The target was a DUF4087 domain-containing protein from Burkholderiaceae: MKNITIATALLSALLATTTSAHAETRCGWLQNGGTHGLDLFDRDGDWQIIGNNTAGNDAPPGFDQHMPATDEGRSCGCLTVDTNKATHRITRIYKGKLIPIQKCQADPSLKQWN

The starting binder was a nanobody, numbered here sequentially along its chain: QVQLAETGGGLVQPGGARTLSCAASESVSSMLRIGWYRQAPGKPRELVAEIFQAGGINYGDSLKGRFTISRDNAANTVNLQMNNLAPEDTALYYCNAIVFRDGEMYDYWGQGTQVTVSS

Predicted starting complex, target first:
């Protein structure tokens, strides 16, 4: 009885904790590569928003409503998102804004992207 | 210029397995993304699998968990293990890399290697 209940609870808890569904705000470089995709480069690395050569068909939920408009190149911004840390993808966008480029240029946590 | 060279293509029986290898002229561990696309006759090119620099992996939706991508930093290759192959997997398989350099993203493609699954 105890072992069966523990095994069932552990499987349920593992499934509940394997996907991050908690919204988080991430700030950094919004790198618009055109057909190469759209990424957020932050202190934790490269987070994919739109994949390479997908024509945007893989845009996450909330993209059309909340992703700020960007030109090709880099912008500085903050996004409130869900992520999948195993795939390093943004899986939902709740809010987004551009901020002055000087904020990213002066941020020491972004030095790998200079 | 990054050069990408695919090997491992050929004819295979349905249900068979095959490993493709992509050798790169620059360090695979420094590439923003590196992976595999495929194109069957008359169809658009599609993502098979890719590895991010930080180690994240993205698979194409149609693979049903049959393919596994890995990066071998010592051999400087990215490998695609394909299992339980079906005629629908017949395609030209391309290695693709995205390199981030001096604030720019660069896209490189190999020549492709043909995988043919007999019906």

The site lay mainly on the target's strands. The binder's CDR1 reached F41, D46, W113, H36 and D39, its CDR2 met Q48 and H88, and its CDR3 lay against Q31, H36, F41 and W113. All structures and effects described here came from computation, not experiment. Each design was built on the best so far, called the parent, and its replacements were kept only if it beat that parent.

In simulations of the complex, the L32K variant bound far less favorably than the parent. The binder's L32, in CDR1, had packed against the target's F41, D46 and W113, and with lysine no reliable pose emerged. Although lysine might have paired with D46, its charge probably suited the two aromatic neighbors poorly.

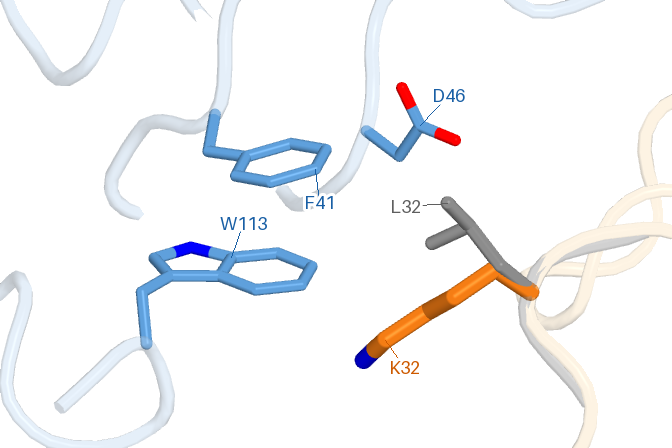
L32K laid onto the parent's pose near F41, D46 and W113, with the old side chain gray, the new one orange and target residues blue. Only one of the repeated predictions is pictured each time, with dashes for its possible hydrogen bonds; the description keeps to bonds found in a majority of the models.

Against the parent, R33K+I57A+F100W was predicted to be a much poorer binder. R33 in CDR1 had formed a salt bridge with the target's D39 and a hydrogen bond to its H36 backbone. I57 in CDR2 had only grazed the target, while F100 in CDR3 had rested on its F41 and W113. The variant could not be placed with confidence, and no single replacement could be blamed.

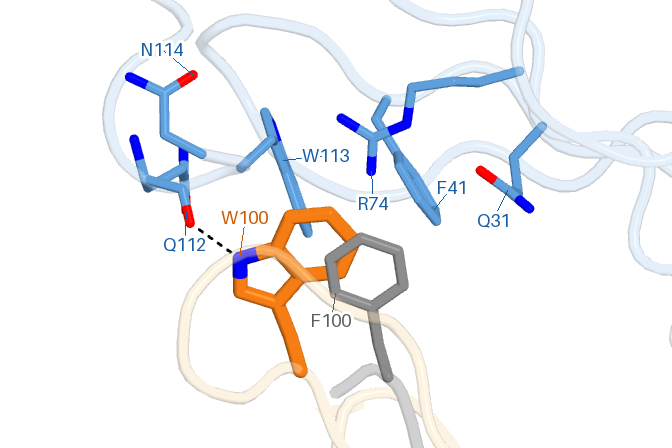
F100W beside the target's Q31, F41, R74 and W113.

For predicted binding, L32P was detrimental. Leucine's contacts with the target's F41, D46 and W113 gave way to an uncertain pose. Proline is nonpolar, but it has less reach and constrains the backbone, either of which may have disturbed CDR1.

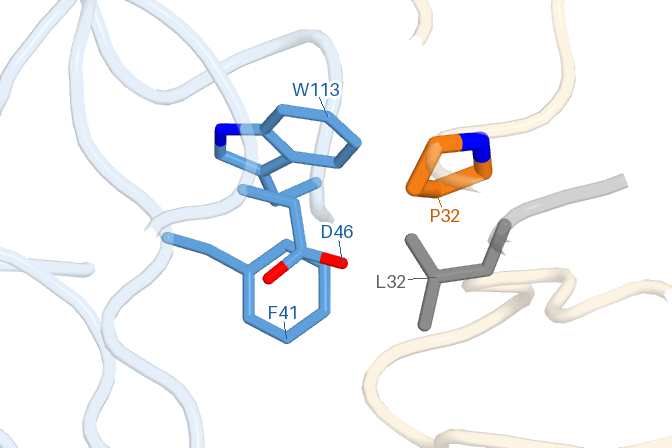
L32P with the target's F41, D46 and W113.

Scoring A54M+F100L+M105T suggested poorer binding. In the parent, A54 in CDR2 had touched the target's H88, while in CDR3 F100 had covered its F41 and W113, and M105 its Q31. With two loops altered together and no dependable complex to inspect, the cause remained open.

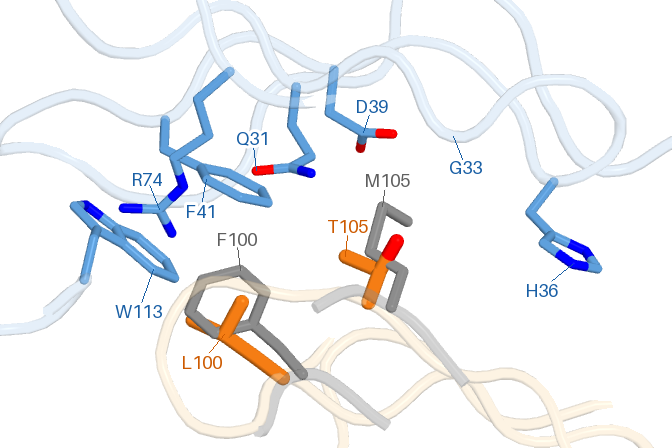
F100L and M105T near the target's Q31, H36, F41 and W113.

The F100V variant's affinity was estimated to be far lower than the parent's. No convincing pose formed once the phenylalanine was gone. Valine is short and branches close to the backbone, so it may have been unable to reach the target's aromatic patch at F41 and W113.

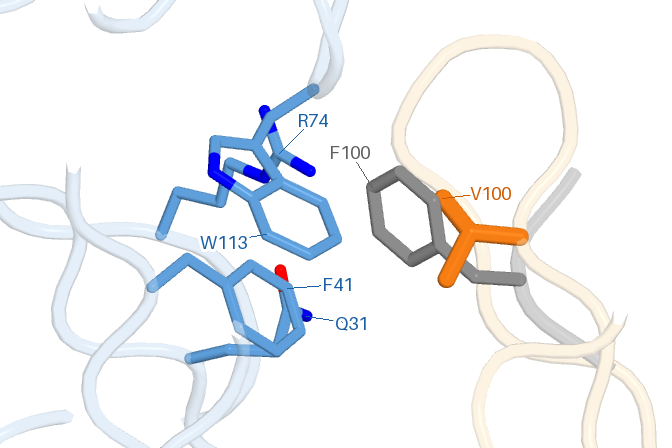
F100V facing the target's Q31, F41, R74 and W113.

With G56D on the binder, predicted affinity fell sharply. G56 in CDR2 had only brushed the target's A86, T87 and H88, so those contacts hardly explained why the pose became unreliable. The loop may have needed glycine's flexibility, or lacked room for a side chain.

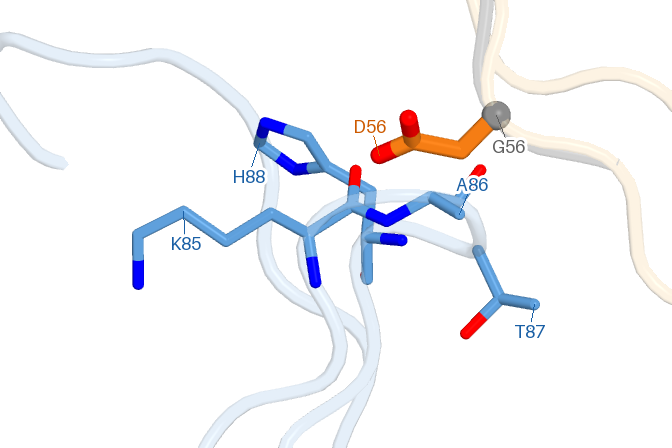
G56D laid onto the parent's pose beside the target's K85, A86, T87 and H88.

In simulations, the R33Y variant bound much less favorably than the parent and found no clear position. Arginine had engaged both the target's D39 carboxylate and its H36 backbone. Tyrosine can donate a hydrogen bond but cannot form that salt bridge, a plausible reason for the loss.

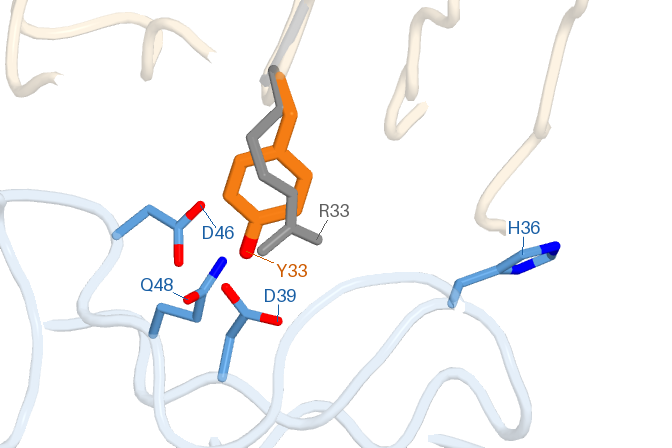
R33Y laid onto the parent's pose among the target's H36, D39, D46 and Q48.

Against the parent, F52G+A54M+M105T was predicted to be a better binder, and it became the new parent. F52 in CDR2 had leaned on the target's Q48 and H88, whereas glycine made no lasting contact. M54 still packed against H88, and T105 kept the Q31 contact while adding a backbone hydrogen bond to the target's H36.

Elsewhere, the binder's R33 gained a salt bridge to D46 and packing against Q48, and its N58 reached T87, although its I98 lost contact with H36. Removing the phenyl ring may have made room for R33, but the three replacements shared the credit.

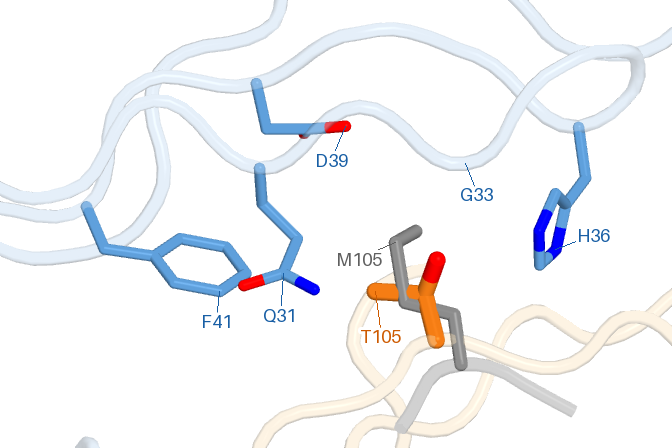
M105T with the target's Q31, G33, H36, D39 and F41.

For predicted binding, G103E was strongly detrimental. G103 in CDR3 had hydrogen-bonded through its backbone to the target's Q31. Glutamate gave up that bond and instead packed against the target's R74, forming a salt bridge, while a few other contacts shifted. An exposed salt bridge often contributes little, and this one may not have repaid the loss of a backbone shape that glycine allowed.

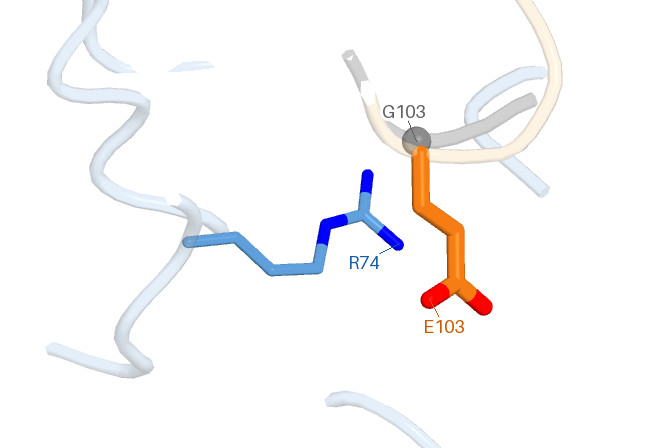
G103E next to the target's R74.

Scoring G103N suggested much poorer binding, this time without a trustworthy pose. Asparagine is uncharged, so glutamate's charge was unlikely to have been the whole problem. The turn that presented the binder's backbone to the target's Q31 seemed to depend on glycine.

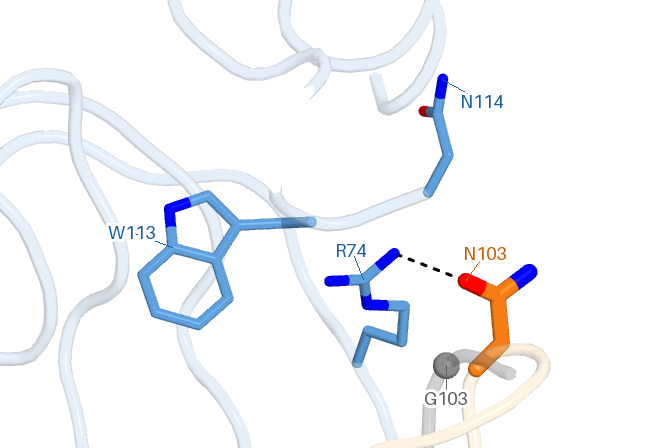
G103N near the target's R74, W113 and N114.

The F100R+G103P+T105L variant's affinity was estimated to be far below the parent's, and its placement was uncertain. These CDR3 positions had contacted the target's F41, W113, Q31 and H36. Arginine brought charge to an aromatic patch, proline stiffened the glycine turn, and leucine replaced a small polar residue. Any of these could have contributed.

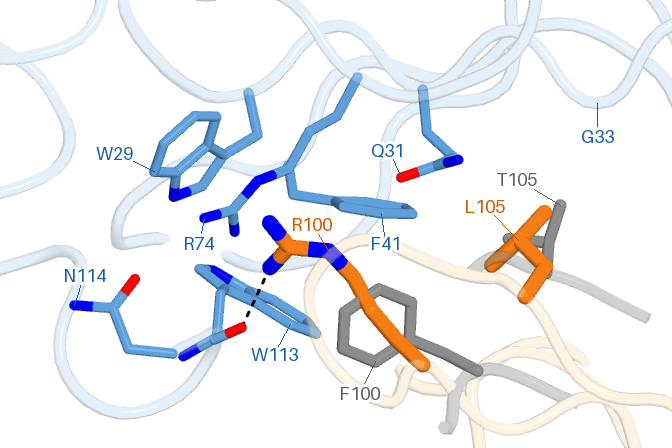
F100R and T105L near the target's Q31, F41, R74 and W113.

With F100W alone on the binder, predicted affinity dropped steeply. Phenylalanine had fitted against the target's F41 and W113, but tryptophan yielded no credible complex. The larger ring was probably too bulky for that space.

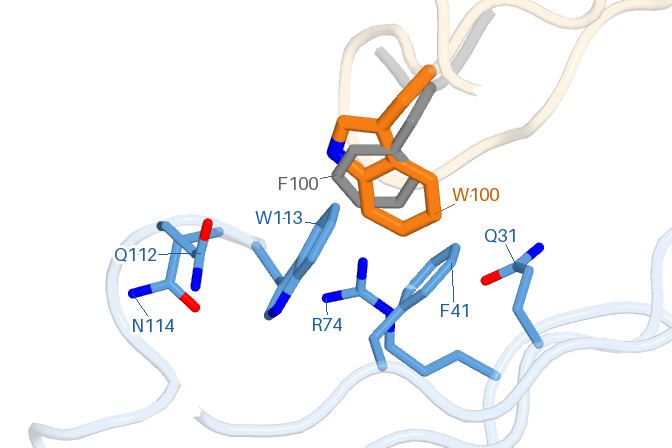
F100W among the target's Q31, F41, R74 and W113.

In simulations, the R33H+G56R+D107S variant bound far less favorably than the parent and had no well-defined pose. R33 had formed salt bridges with the target's D39 and D46, G56 had skimmed its A86 and T87, and D107 in CDR3 had packed on its H36. Histidine is shorter than arginine and mostly neutral, making it a likely culprit, though the effects could not be separated.

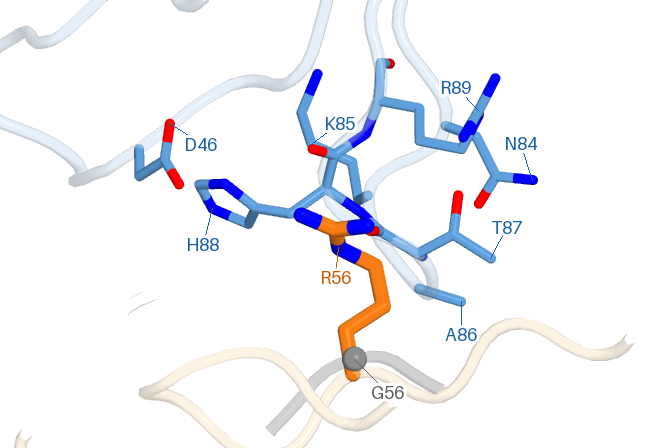
G56R laid onto the parent's pose near the target's D46, A86, T87 and H88.

Against the parent, Q53L was predicted to be a better binder, and it was carried forward. Glutamine at this CDR2 position had made only glancing contact with the target's W113. Leucine packed against it, and a nonpolar side chain probably suited the indole ring better than an amide did.

The binder's L32 meanwhile left W113, and its N58 left T87. R33 traded the D46 salt bridge for a hydrogen bond to the target's H36 backbone, M54 settled against D46, and I98 returned to H36.

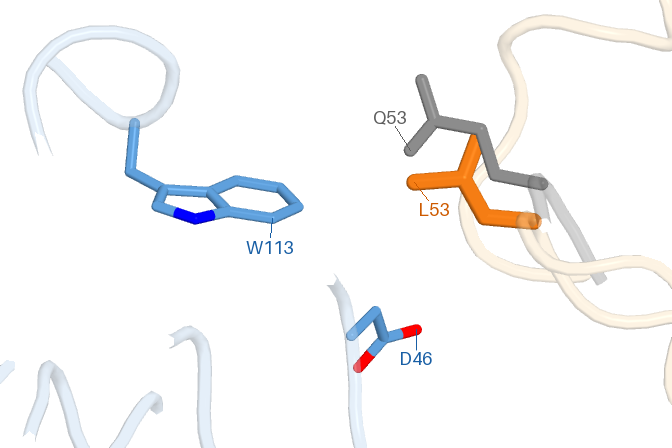
Q53L with the target's D46 and W113.

For predicted binding, D102N was roughly neutral, and the parent was kept. Neither aspartate nor asparagine at this CDR3 position held a persistent contact with the target, which may be why removing the charge mattered so little.

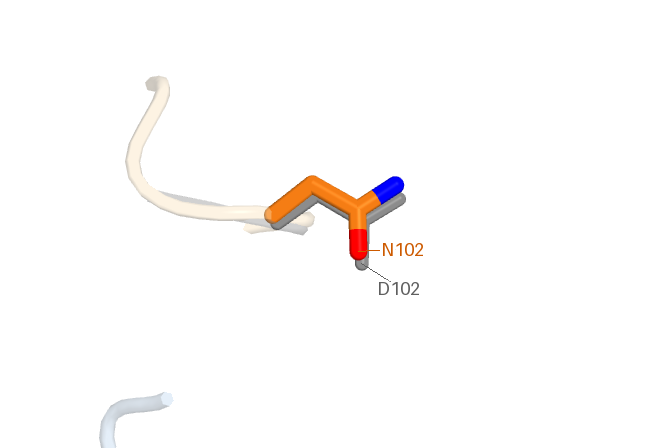
D102N, with no target residue close enough to be drawn.

Scoring L32F+R33W+T105N suggested much poorer binding. L32 had packed on the target's F41 and D46, R33 had engaged its D39 and H36, and T105 had hydrogen-bonded to its H36. The variant could not be docked convincingly. Adjacent large rings may have crowded CDR1 while removing the arginine's charge, though T105N could also have played a part.

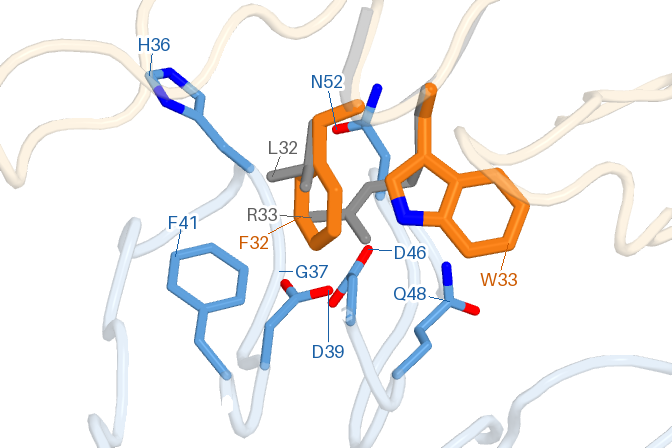
R33W and L32F laid onto the parent's pose near the target's H36, D39, F41 and D46.

The R33N+N58Y+Y106L variant's affinity was estimated to be far lower than the parent's, with no secure pose. Asparagine at 33 could not supply the salt bridge to the target's D39. N58 in CDR2 had hydrogen-bonded to the target's Q48 and packed on its R89, while Y106 in CDR3 had scarcely met its H36. The result matched the other losses of R33 without isolating that replacement.

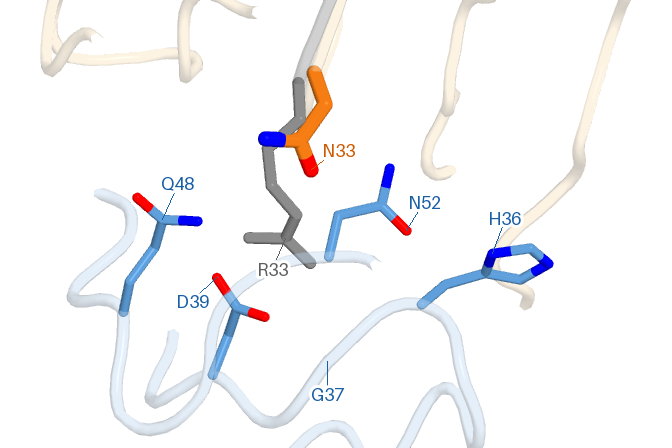
R33N beside the target's H36, G37, D39, Q48 and N52.

With F100L on the binder, predicted affinity increased, and the replacement was kept. Leucine preserved packing against the target's Q31 and F41 but let go of W113. The binder's Y37 and E50 gained hydrogen bonds to the target's N53 and N52, respectively, and T105 packed on H36, while L32 lost its packing on D46, and N58 on R89.

F100L had earlier been part of a poorer design, alongside A54M and M105T but without F52G and Q53L. With L53 now covering the target's W113, a smaller residue at 100 may have become affordable and let the binder settle closer to N52.

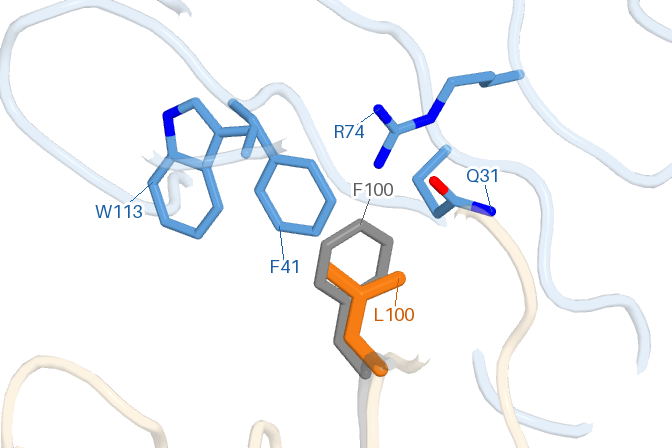
F100L with the target's Q31, F41, R74 and W113.

The best design overall carried F52G+Q53L+A54M+F100L+M105T, had a confidently modelled interface, and was predicted to bind far better than the starting nanobody: QVQLAETGGGLVQPGGARTLSCAASESVSSMLRIGWYRQAPGKPRELVAEIGLMGGINYGDSLKGRFTISRDNAANTVNLQMNNLAPEDTALYYCNAIVLRDGETYDYWGQGTQVTVSS

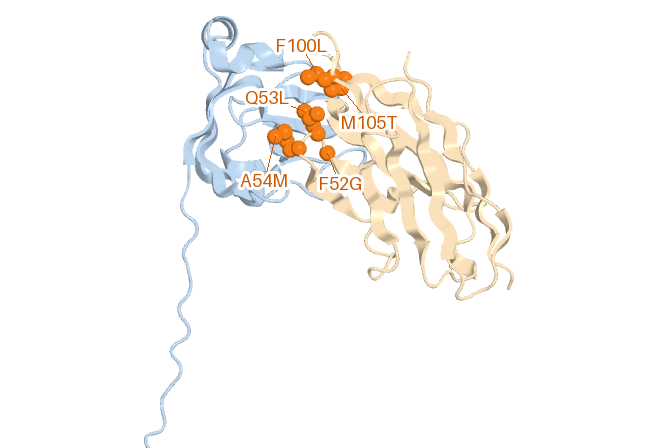
The whole final complex, with the target pale blue, the binder pale orange and side chains that differ from the start as orange spheres.

For this target, the predictions favored medium-sized nonpolar side chains over the aromatic patch: leucines at binder positions 32 and 100 against F41, and at 53 against W113. Leucine at 100 helped once CDR2 had been remodelled, whereas valine and tryptophan fared badly on the parents where they were tried. Glycine at 52, methionine at 54 near the target's H88, and threonine at 105 on its H36 were favored as a set.

On the polar side, the predictions favored arginine at 33, paired with the target's D39 and H36 backbone, and every design that replaced it did much worse. In the final model, the binder's Y37, E50 and N96 also hydrogen-bonded to the target's N52, though none was varied. Glycines at 56 and 103 were best left alone, even when a side chain at 103 offered a new salt bridge. The other things to avoid were lysine or proline at 32, and the assumption that a replacement from one poor combination would be poor in every setting.